Side-chain changes in an antibody Fv against a bacterial cupin

A loop proline, with a glycine beside it, lay where both chains of an antibody Fv met their target, a bacterial Cupin 2 conserved barrel domain-containing protein. All structures and binding changes described here were computed predictions, not measurements.

Target sequence: MNISEDIGTKLLFENDRVRVWDLALAPGESTGMHRHENDYLYVVIGGGTLRGVSSDGTKREARDMVDGHVQWRDVDGEDVHEAINVGDESWRNIIVELKG

Starting Fv: VH: QVQLQQSDAELVKPGASVKISCKASGYTLDNYTIHWVKQKPEQGLEWIGYINPKFELIKYNEKFKGKATLTADKSSSTAYMQLNSLTSEDSAVYFCKMLPLHYWGQGTTLTVSS VL: DIVMTQSQKFMSTSLGNRVSVTCKASQNVDFFLAWFQQKPGQSPKTLIYSATTRHSGVPDRFTGSGSGTDFTLTINNVQSEDLAEYFCQQLYSVPFTFGGGTKLEIK

Modelled complex:
Amino acid sequence: MNISEDIGTKLLFENDRVRVWDLALAPGESTGMHRHENDYLYVVIGGGTLRGVSSDGTKREARDMVDGHVQWRDVDGEDVHEAINVGDESWRNIIVELKG
Amino acid sequence: QVQLQQSDAELVKPGASVKISCKASGYTLDNYTIHWVKQKPEQGLEWIGYINPKFELIKYNEKFKGKATLTADKSSSTAYMQLNSLTSEDSAVYFCKMLPLHYWGQGTTLTVSS
Amino acid sequence: DIVMTQSQKFMSTSLGNRVSVTCKASQNVDFFLAWFQQKPGQSPKTLIYSATTRHSGVPDRFTGSGSGTDFTLTINNVQSEDLAEYFCQQLYSVPFTFGGGTKLEIK
Repeated sequence: MNISEDIGTKLLFENDRVRVWDLALAPGESTGMHRHENDYLYVVIGGGTLRGVSSDGTKREARDMVDGHVQWRDVDGEDVHEAINVGDESWRNIIVELKG
Repeated sequence: QVQLQQSDAELVKPGASVKISCKASGYTLDNYTIHWVKQKPEQGLEWIGYINPKFELIKYNEKFKGKATLTADKSSSTAYMQLNSLTSEDSAVYFCKMLPLHYWGQGTTLTVSS
Repeated sequence: DIVMTQSQKFMSTSLGNRVSVTCKASQNVDFFLAWFQQKPGQSPKTLIYSATTRHSGVPDRFTGSGSGTDFTLTINNVQSEDLAEYFCQQLYSVPFTFGGGTKLEIK
């Protein structure tokens, strides 16, 4: 199983402290299986509906999120998952990954 | 390089069904969708629907519900579109398209003739 | 459904010129817009996706600009092989609608 170290679709910025990503998913698209090793937050742009999928294939409940929603995630060691856009509109968020 | 190879042109009678295939090669990841698009001569392009084979997620353009049925076989990396109850209005070139990579198949010409 | 309008059905130009093909959405599609080239008798070829990102292998004389509702495909230094029809498609909301197309002729 190939697991990406990229947690977004496009890297926007990086320095010694942070990586900032743009994540964009058309309806029906997924991130692919990817690994988070750092704490991160994301900011939802426009809103939409994502479903998370664990590394073992377990589908989580779909989550509706609104424009401007900010979600913090603590990562203890690593978190390996995939997210799929199950909505009828494209998904976009900005991810700020905190190094160290 | 990613390639999408579609099945050969079809000549069929009204009322029949046809199943068009779209086989992906040169792509090793499984996070993709296959979209189907209709183009009639000198007319625009119409989106029919998509299938995400990994998650069995399917969406249709409302205009094509009942007309088109999308399926996929993950083991052969092949998507299928079945068109039912064919009429002359279904005569067109049908394309598959893969996202997020944005590659197109070569097209399959369908001719419905009495 | 989101209506995509390409107001110019036909455009004529000369080799080396710059042309702009426009596409207008009936409602906001953010940057979820793609441009395709279709040569006579061939399948479409993706030029631009996400409004401004060139697809692999597309020459840099093709550029995409715009966001929201107004989008432009610009072809600099037009070459003879650019004789084609150009389409936009929004990828923001199902159903993913296309513009009507713009045929580029080269004098």

Numbering is sequential along each chain. Binder residues carry VH or VL, and unprefixed residues belong to the target. At the start, VH covered the Pro27–Gly28 loop and a patch around Ile84, while VL reached Pro27, Ala24 and the stretch from Asp88 to Arg92. Each mutant was made from, and compared with, the best design so far, called the baseline.

The first mutant combined VL Phe31→Arg and VL Phe32→Val in CDR-L1. Both rings had rested on Ala24, the former also on Arg92 and the latter on Ser90. Were the pair adopted, the target was predicted to be held about equally tightly. VL Arg31 found no stable contact, VL Val32 only grazed Ser90, and both the VL Asp30 salt bridge to Arg92 and the VL Leu91 hydrogen bond to Ser90 disappeared. New hydrogen bonds from VH Asn31 to Ser30 may have compensated.

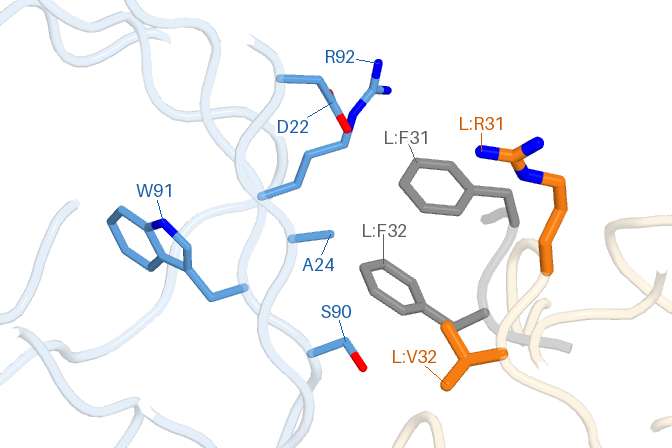
VL Phe31→Arg and VL Phe32→Val, with old side chains gray, new ones orange, and target residues including Ala24, Ser90 and Arg92 blue. Only one of the repeated predictions is pictured each time, with dashes for its possible hydrogen bonds; the description keeps to bonds found in a majority of the models.

VH Tyr50→Leu in CDR-H2 came with VL Tyr92→Phe in CDR-L3. The VH tyrosine had covered Pro27 and Gly28 and hydrogen-bonded to the Gly28 backbone, while the VL tyrosine had lain against Glu89 and hydrogen-bonded to it. The predicted effect on binding was neutral. VH Leu50 hardly reached Pro27, and VL Phe92 leaned on Ser90, keeping the backbone hydrogen bond there. A hydrogen bond from VH Thr33 to Gly28 and a salt bridge from VH Glu56 to target Lys59 possibly offset the losses.

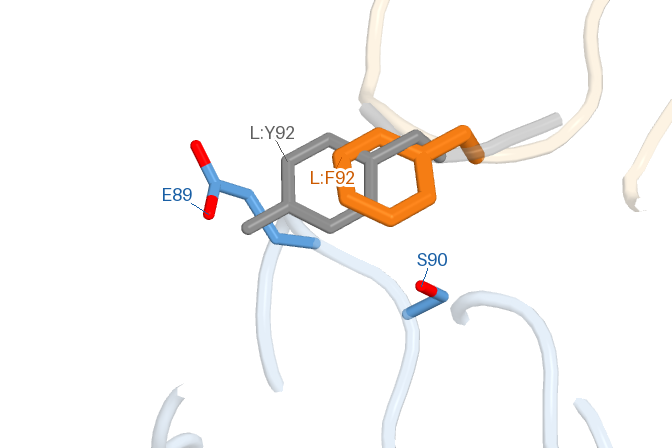
VL Tyr92→Phe beside target Glu89 and Ser90.

VH Leu29→Gly in CDR-H1 and VL Phe31→Ile replaced a leucine that brushed Asn2 and the ring lying on Ala24 and Arg92. In the model, the pair appeared to improve binding, and it became the baseline. VH Gly29 made no lasting contact and VL Ile31 merely skimmed Arg92, but VH Asn31 gained packing and a hydrogen bond at Ser30. The benefit may therefore have been indirect, through a shift in CDR-H1.

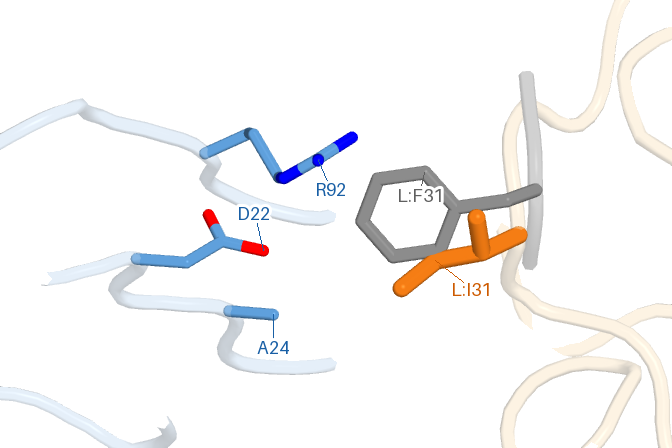
VL Phe31→Ile near target Asp22, Ala24 and Arg92.

VH Tyr50→Phe removed the hydroxyl from the ring on Pro27 and Gly28, and VL Ser93→Arg lengthened a residue at the fringe of Asp88 and Glu89. This mutant was a comparable predicted binder to the baseline. VH Phe50 kept the packing without the hydrogen bond, and VL Arg93 formed a salt bridge with Glu89. Either the loss and gain cancelled, or neither mattered much.

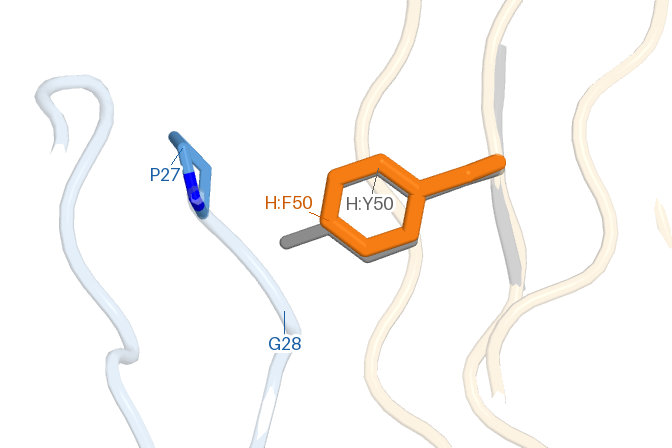
VH Tyr50→Phe at target Pro27 and Gly28.

VH Tyr50→Val removed that same ring, alongside VL Val94→Ile at a position touching Pro27 and Asp88. The prediction classed the pair as affinity-enhancing, and both changes were carried forward. VH Val50 scarcely met Pro27, while VL Ile94 retained both contacts and the backbone hydrogen bond to Asp88. VH Thr33 now also reached Glu29, and VL Phe32 reached Arg92. A smaller side chain and a larger one around the proline may together have let the Fv settle closer.

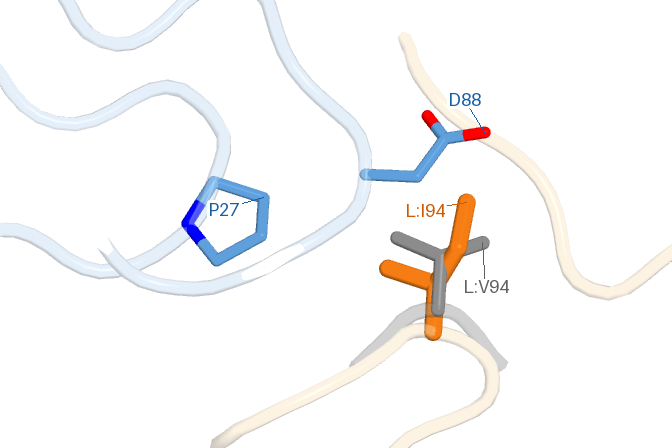
VL Val94→Ile with target Pro27 and Asp88.

VL Tyr92→Leu and VL Ile94→Leu altered the tyrosine bonded to Glu89 and the isoleucine on Pro27 and Asp88. If adopted, they were expected to leave the target held about as tightly as before. VL Leu92 lost Glu89 but kept its backbone bond to Ser90, and VL Leu94 reproduced the isoleucine's contacts. VH Leu57 traded Ile84 for Gly28, and VH Pro100 met Glu29. CDR-L3 seemed to rely partly on backbone pairing, which different side chains could support.

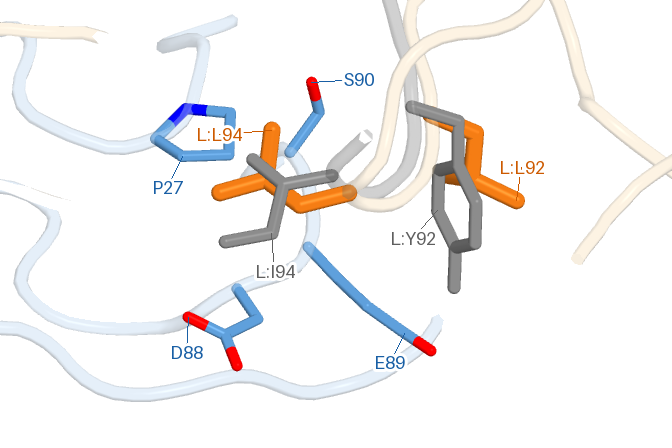
VL Tyr92→Leu and VL Ile94→Leu beside target Pro27, Asp88, Glu89 and Ser90.

VL Ile31→Val and VL Phe32→Val shortened two neighbours, the first by now resting on Arg92 and the second spanning Ala24, Ser90 and Arg92. Judged against the baseline, the computed effect was a reduction in binding. Only a marginal contact between VL Val32 and Ser90 remained, and VL Tyr92 lost its hydrogen bond to Glu89. The valines were probably too short to cover this surface, and the compensating VH bonds seen with VL Val32 in the first mutant had no newly gained counterpart here.

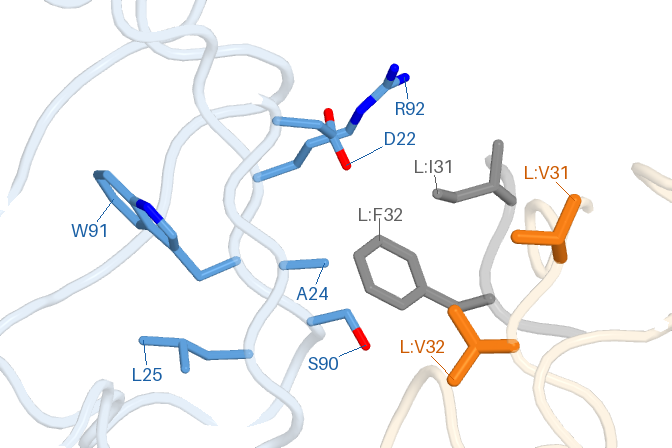
VL Ile31→Val and VL Phe32→Val facing target Ala24, Ser90 and Arg92.

VL Asp30→Thr changed the salt-bridge partner of Arg92, and VL Thr53→Phe changed a CDR-L2 residue with no regular contact. The pair appeared to impair modelled binding. VL Thr30 no longer engaged the target, while VL Phe53 reached Lys10. Peripheral packing was probably a poor substitute for the charge pair, although the new ring could have carried its own cost.

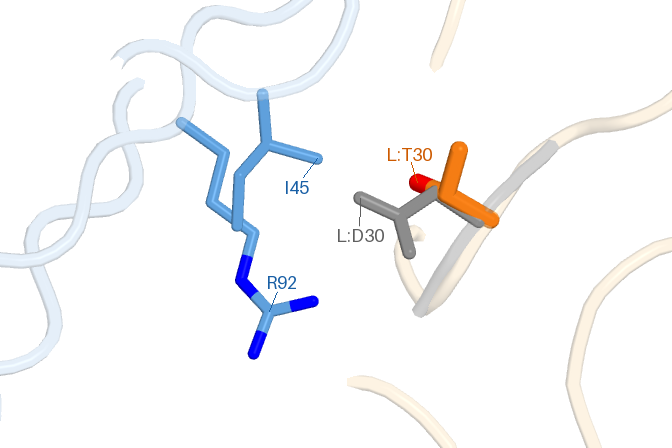
VL Asp30→Thr near target Ile45 and Arg92.

VH Asn52→Ile and VL Phe32→Tyr involved an amide hydrogen-bonded to the Gly28 backbone and the ring across Ala24, Ser90 and Arg92. The mutant was a far weaker predicted binder than the baseline. VH Ile52 touched Gly28 without a hydrogen bond, and VL Tyr32 retained only Ser90. VH Phe55 gained Ser30, but VH Leu57 left Ile84 and VL Tyr92 lost its bond to Glu89. An unpartnered backbone group, a hydroxyl that displaced the ring, or both could have been responsible.

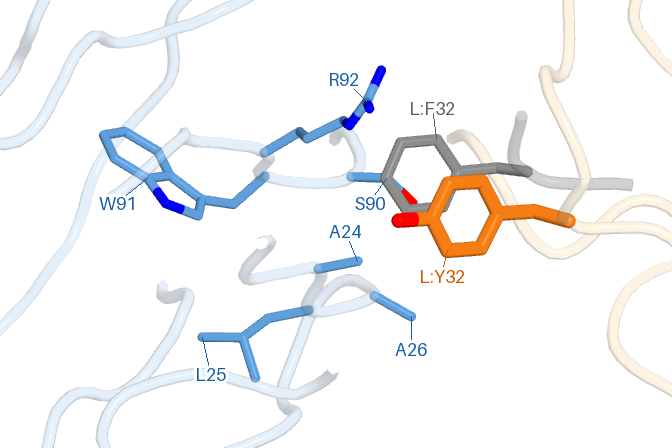
VL Phe32→Tyr among target Ala24, Ser90 and Arg92.

VH Leu99→Val, in CDR-H3 at the edge of Glu89, accompanied VL Tyr92→Trp at the tyrosine bonded to that glutamate. The pair was computed to be affinity-neutral. VH Val99 remained marginal, while VL Trp92 lost the hydrogen bond to Glu89 but covered Glu89 and Ser90 and added a backbone hydrogen bond to the latter. Position 92 of VL apparently had room for a larger ring.

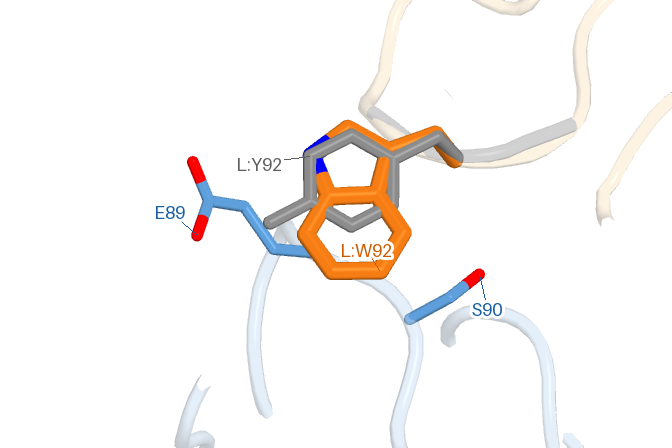
VL Tyr92→Trp over target Glu89 and Ser90.

VL Ser93→Lys and VL Ile94→His replaced the serine bordering Asp88 and Glu89 and the isoleucine against Pro27 and Asp88. Were they adopted, the target was predicted to be held far more weakly. VL Lys93 formed a salt bridge with Glu89, and VL His94 kept Pro27 and the backbone bond but lost packing against Asp88. Since arginine had been tolerated at VL 93, the polar ring in an aliphatic position was the likelier cause, though it was not tested alone.

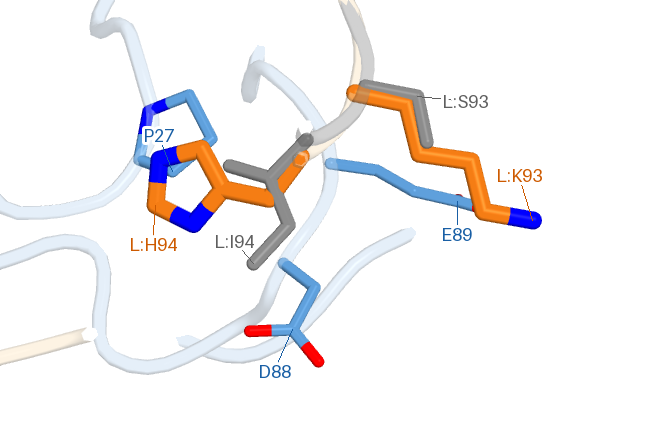
VL Ser93→Lys and VL Ile94→His with target Pro27, Asp88 and Glu89.

VH Thr33→Leu and VL Asp30→His changed the threonine on Gly28 and Glu29 and the aspartate paired with Arg92. Their predicted effect was reduced binding. VH Leu33 kept both contacts and VH Leu57 gained Gly28, but VL His30 only brushed Gly46. As with threonine at VL 30, an uncompensated loss of the salt bridge was a plausible reason.

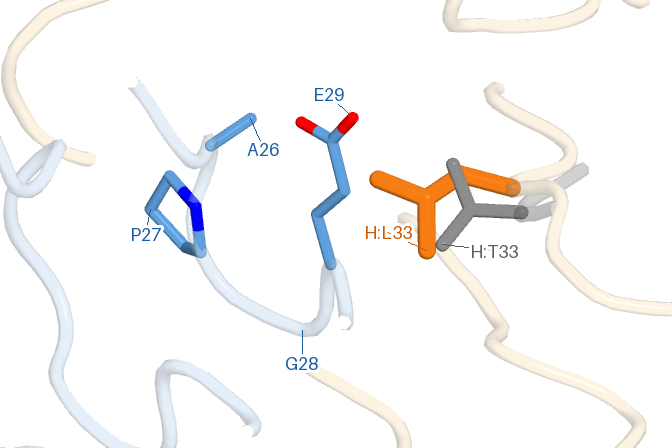
VH Thr33→Leu along target Ala26, Pro27, Gly28 and Glu29.

VH Gly29→Leu restored the original residue where glycine had no stable contact, and VL Phe96→Leu removed a ring from Pro27. The pair appeared to improve predicted binding and became the baseline. VH Leu29 now sat against Asn2, VL Leu96 only grazed Pro27, and VH Asn31 lost its hydrogen bond to Ser30. The Asn2 contact or reduced crowding at the proline might explain the gain. The reversal also cautioned against crediting glycine for the earlier improvement.

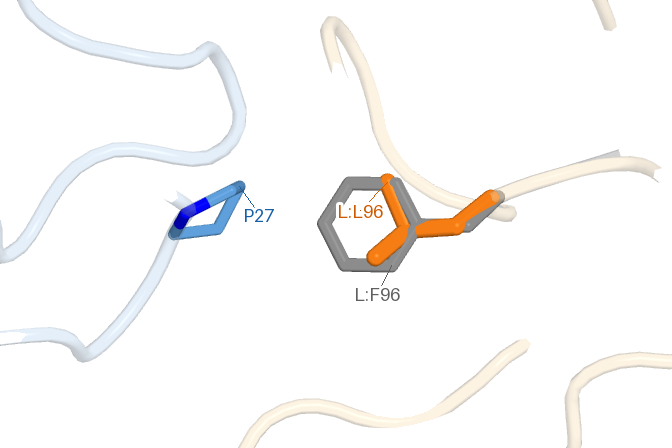
VL Phe96→Leu next to target Pro27.

VH Val50→Asp and VL Tyr92→Phe altered the valine just reaching Pro27 and the tyrosine bonded to Glu89. This mutant was a weaker binder than the baseline in the prediction. VH Asp50 stayed at the margin of Pro27, VL Phe92 touched Glu89 without the hydrogen bond, and VH Lys59 exchanged packing for a hydrogen bond at Gly87. Because VL Phe92 had been tolerated earlier, the more probable cost was a carboxylate beside the nonpolar proline on an already acidic surface.

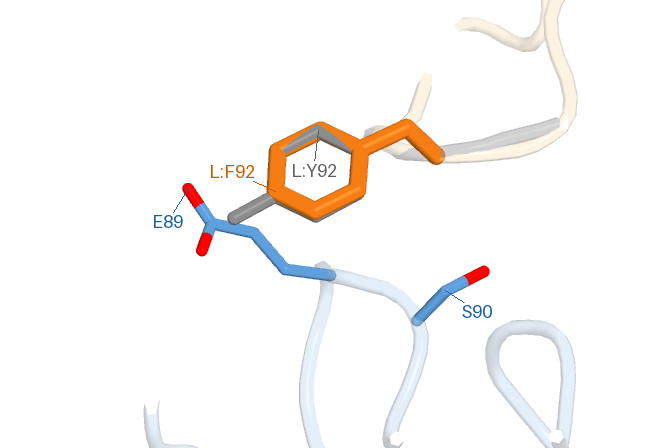
VL Tyr92→Phe facing target Glu89 and Ser90.

VH Asn31→Gln and VL Phe32→Thr replaced an amide that now touched Thr31 and Gly32, hydrogen-bonding to the Thr31 backbone, and the ring on Ala24, Ser90 and Arg92. The prediction marked the pair as strongly affinity-reducing. VH Gln31 bonded to the Ser30 backbone instead, and VL Thr32 scarcely reached Ser90. VH Leu29 lost Asn2, VL Ile31 lost Arg92, and the packing of VL Tyr92 moved from Glu89 to Ser90. Losses on both chains suggested a wider loosening that could not be assigned to either change.

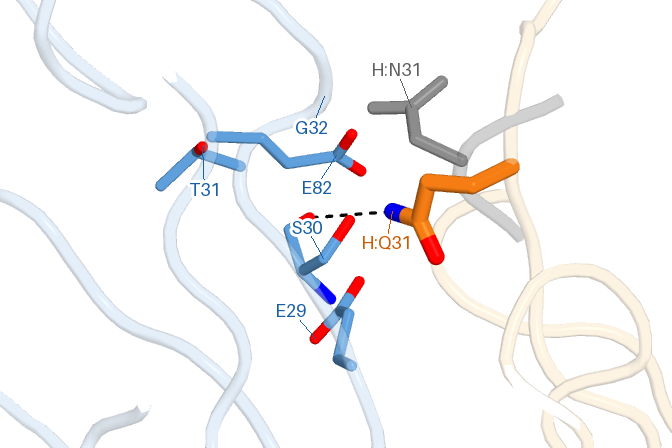
VH Asn31→Gln near target Ser30, Thr31 and Gly32.

The best design carried VH Tyr50→Val, VL Phe31→Ile, VL Val94→Ile and VL Phe96→Leu, with VH Leu29 back in place. It was predicted to bind far better than the starting Fv, and its interface was modelled with confidence.

Final Fv: VH: QVQLQQSDAELVKPGASVKISCKASGYTLDNYTIHWVKQKPEQGLEWIGVINPKFELIKYNEKFKGKATLTADKSSSTAYMQLNSLTSEDSAVYFCKMLPLHYWGQGTTLTVSS VL: DIVMTQSQKFMSTSLGNRVSVTCKASQNVDIFLAWFQQKPGQSPKTLIYSATTRHSGVPDRFTGSGSGTDFTLTINNVQSEDLAEYFCQQLYSIPLTFGGGTKLEIK

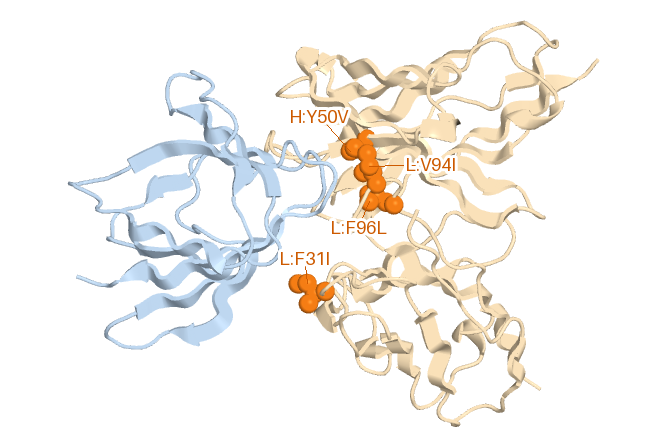
The whole final complex, with the target pale blue, the binder pale orange and side chains differing from the start as orange spheres.

Overall, the predictions favored an acid at VL 30 facing Arg92 and a phenylalanine at VL 32 across Ala24, Ser90 and Arg92. Every mutant replacing either fared worse, except the first, which gained bonds elsewhere. Around Pro27 they favored medium-sized aliphatic side chains at VH 50, VL 94 and VL 96. The CDR-L3 backbone paired with Asp88 and Ser90, and VL 92 accepted leucine or several aromatics. On VH, the best design kept short amides at 31 and 52 for bonding to the target backbone. VH Phe55 and VH Leu57 on the Ile84 patch, and VH Lys54 and VH Lys59 opposite Glu82 and Asp88, also carried the interface but were never varied.

The predictions disfavored mutants with an acid at VH 50, histidine at VL 94, or a replacement for either VH amide, and showed no net gain with a positive charge at VL 93. Because every change came paired with another, these preferences for individual positions remained inferences.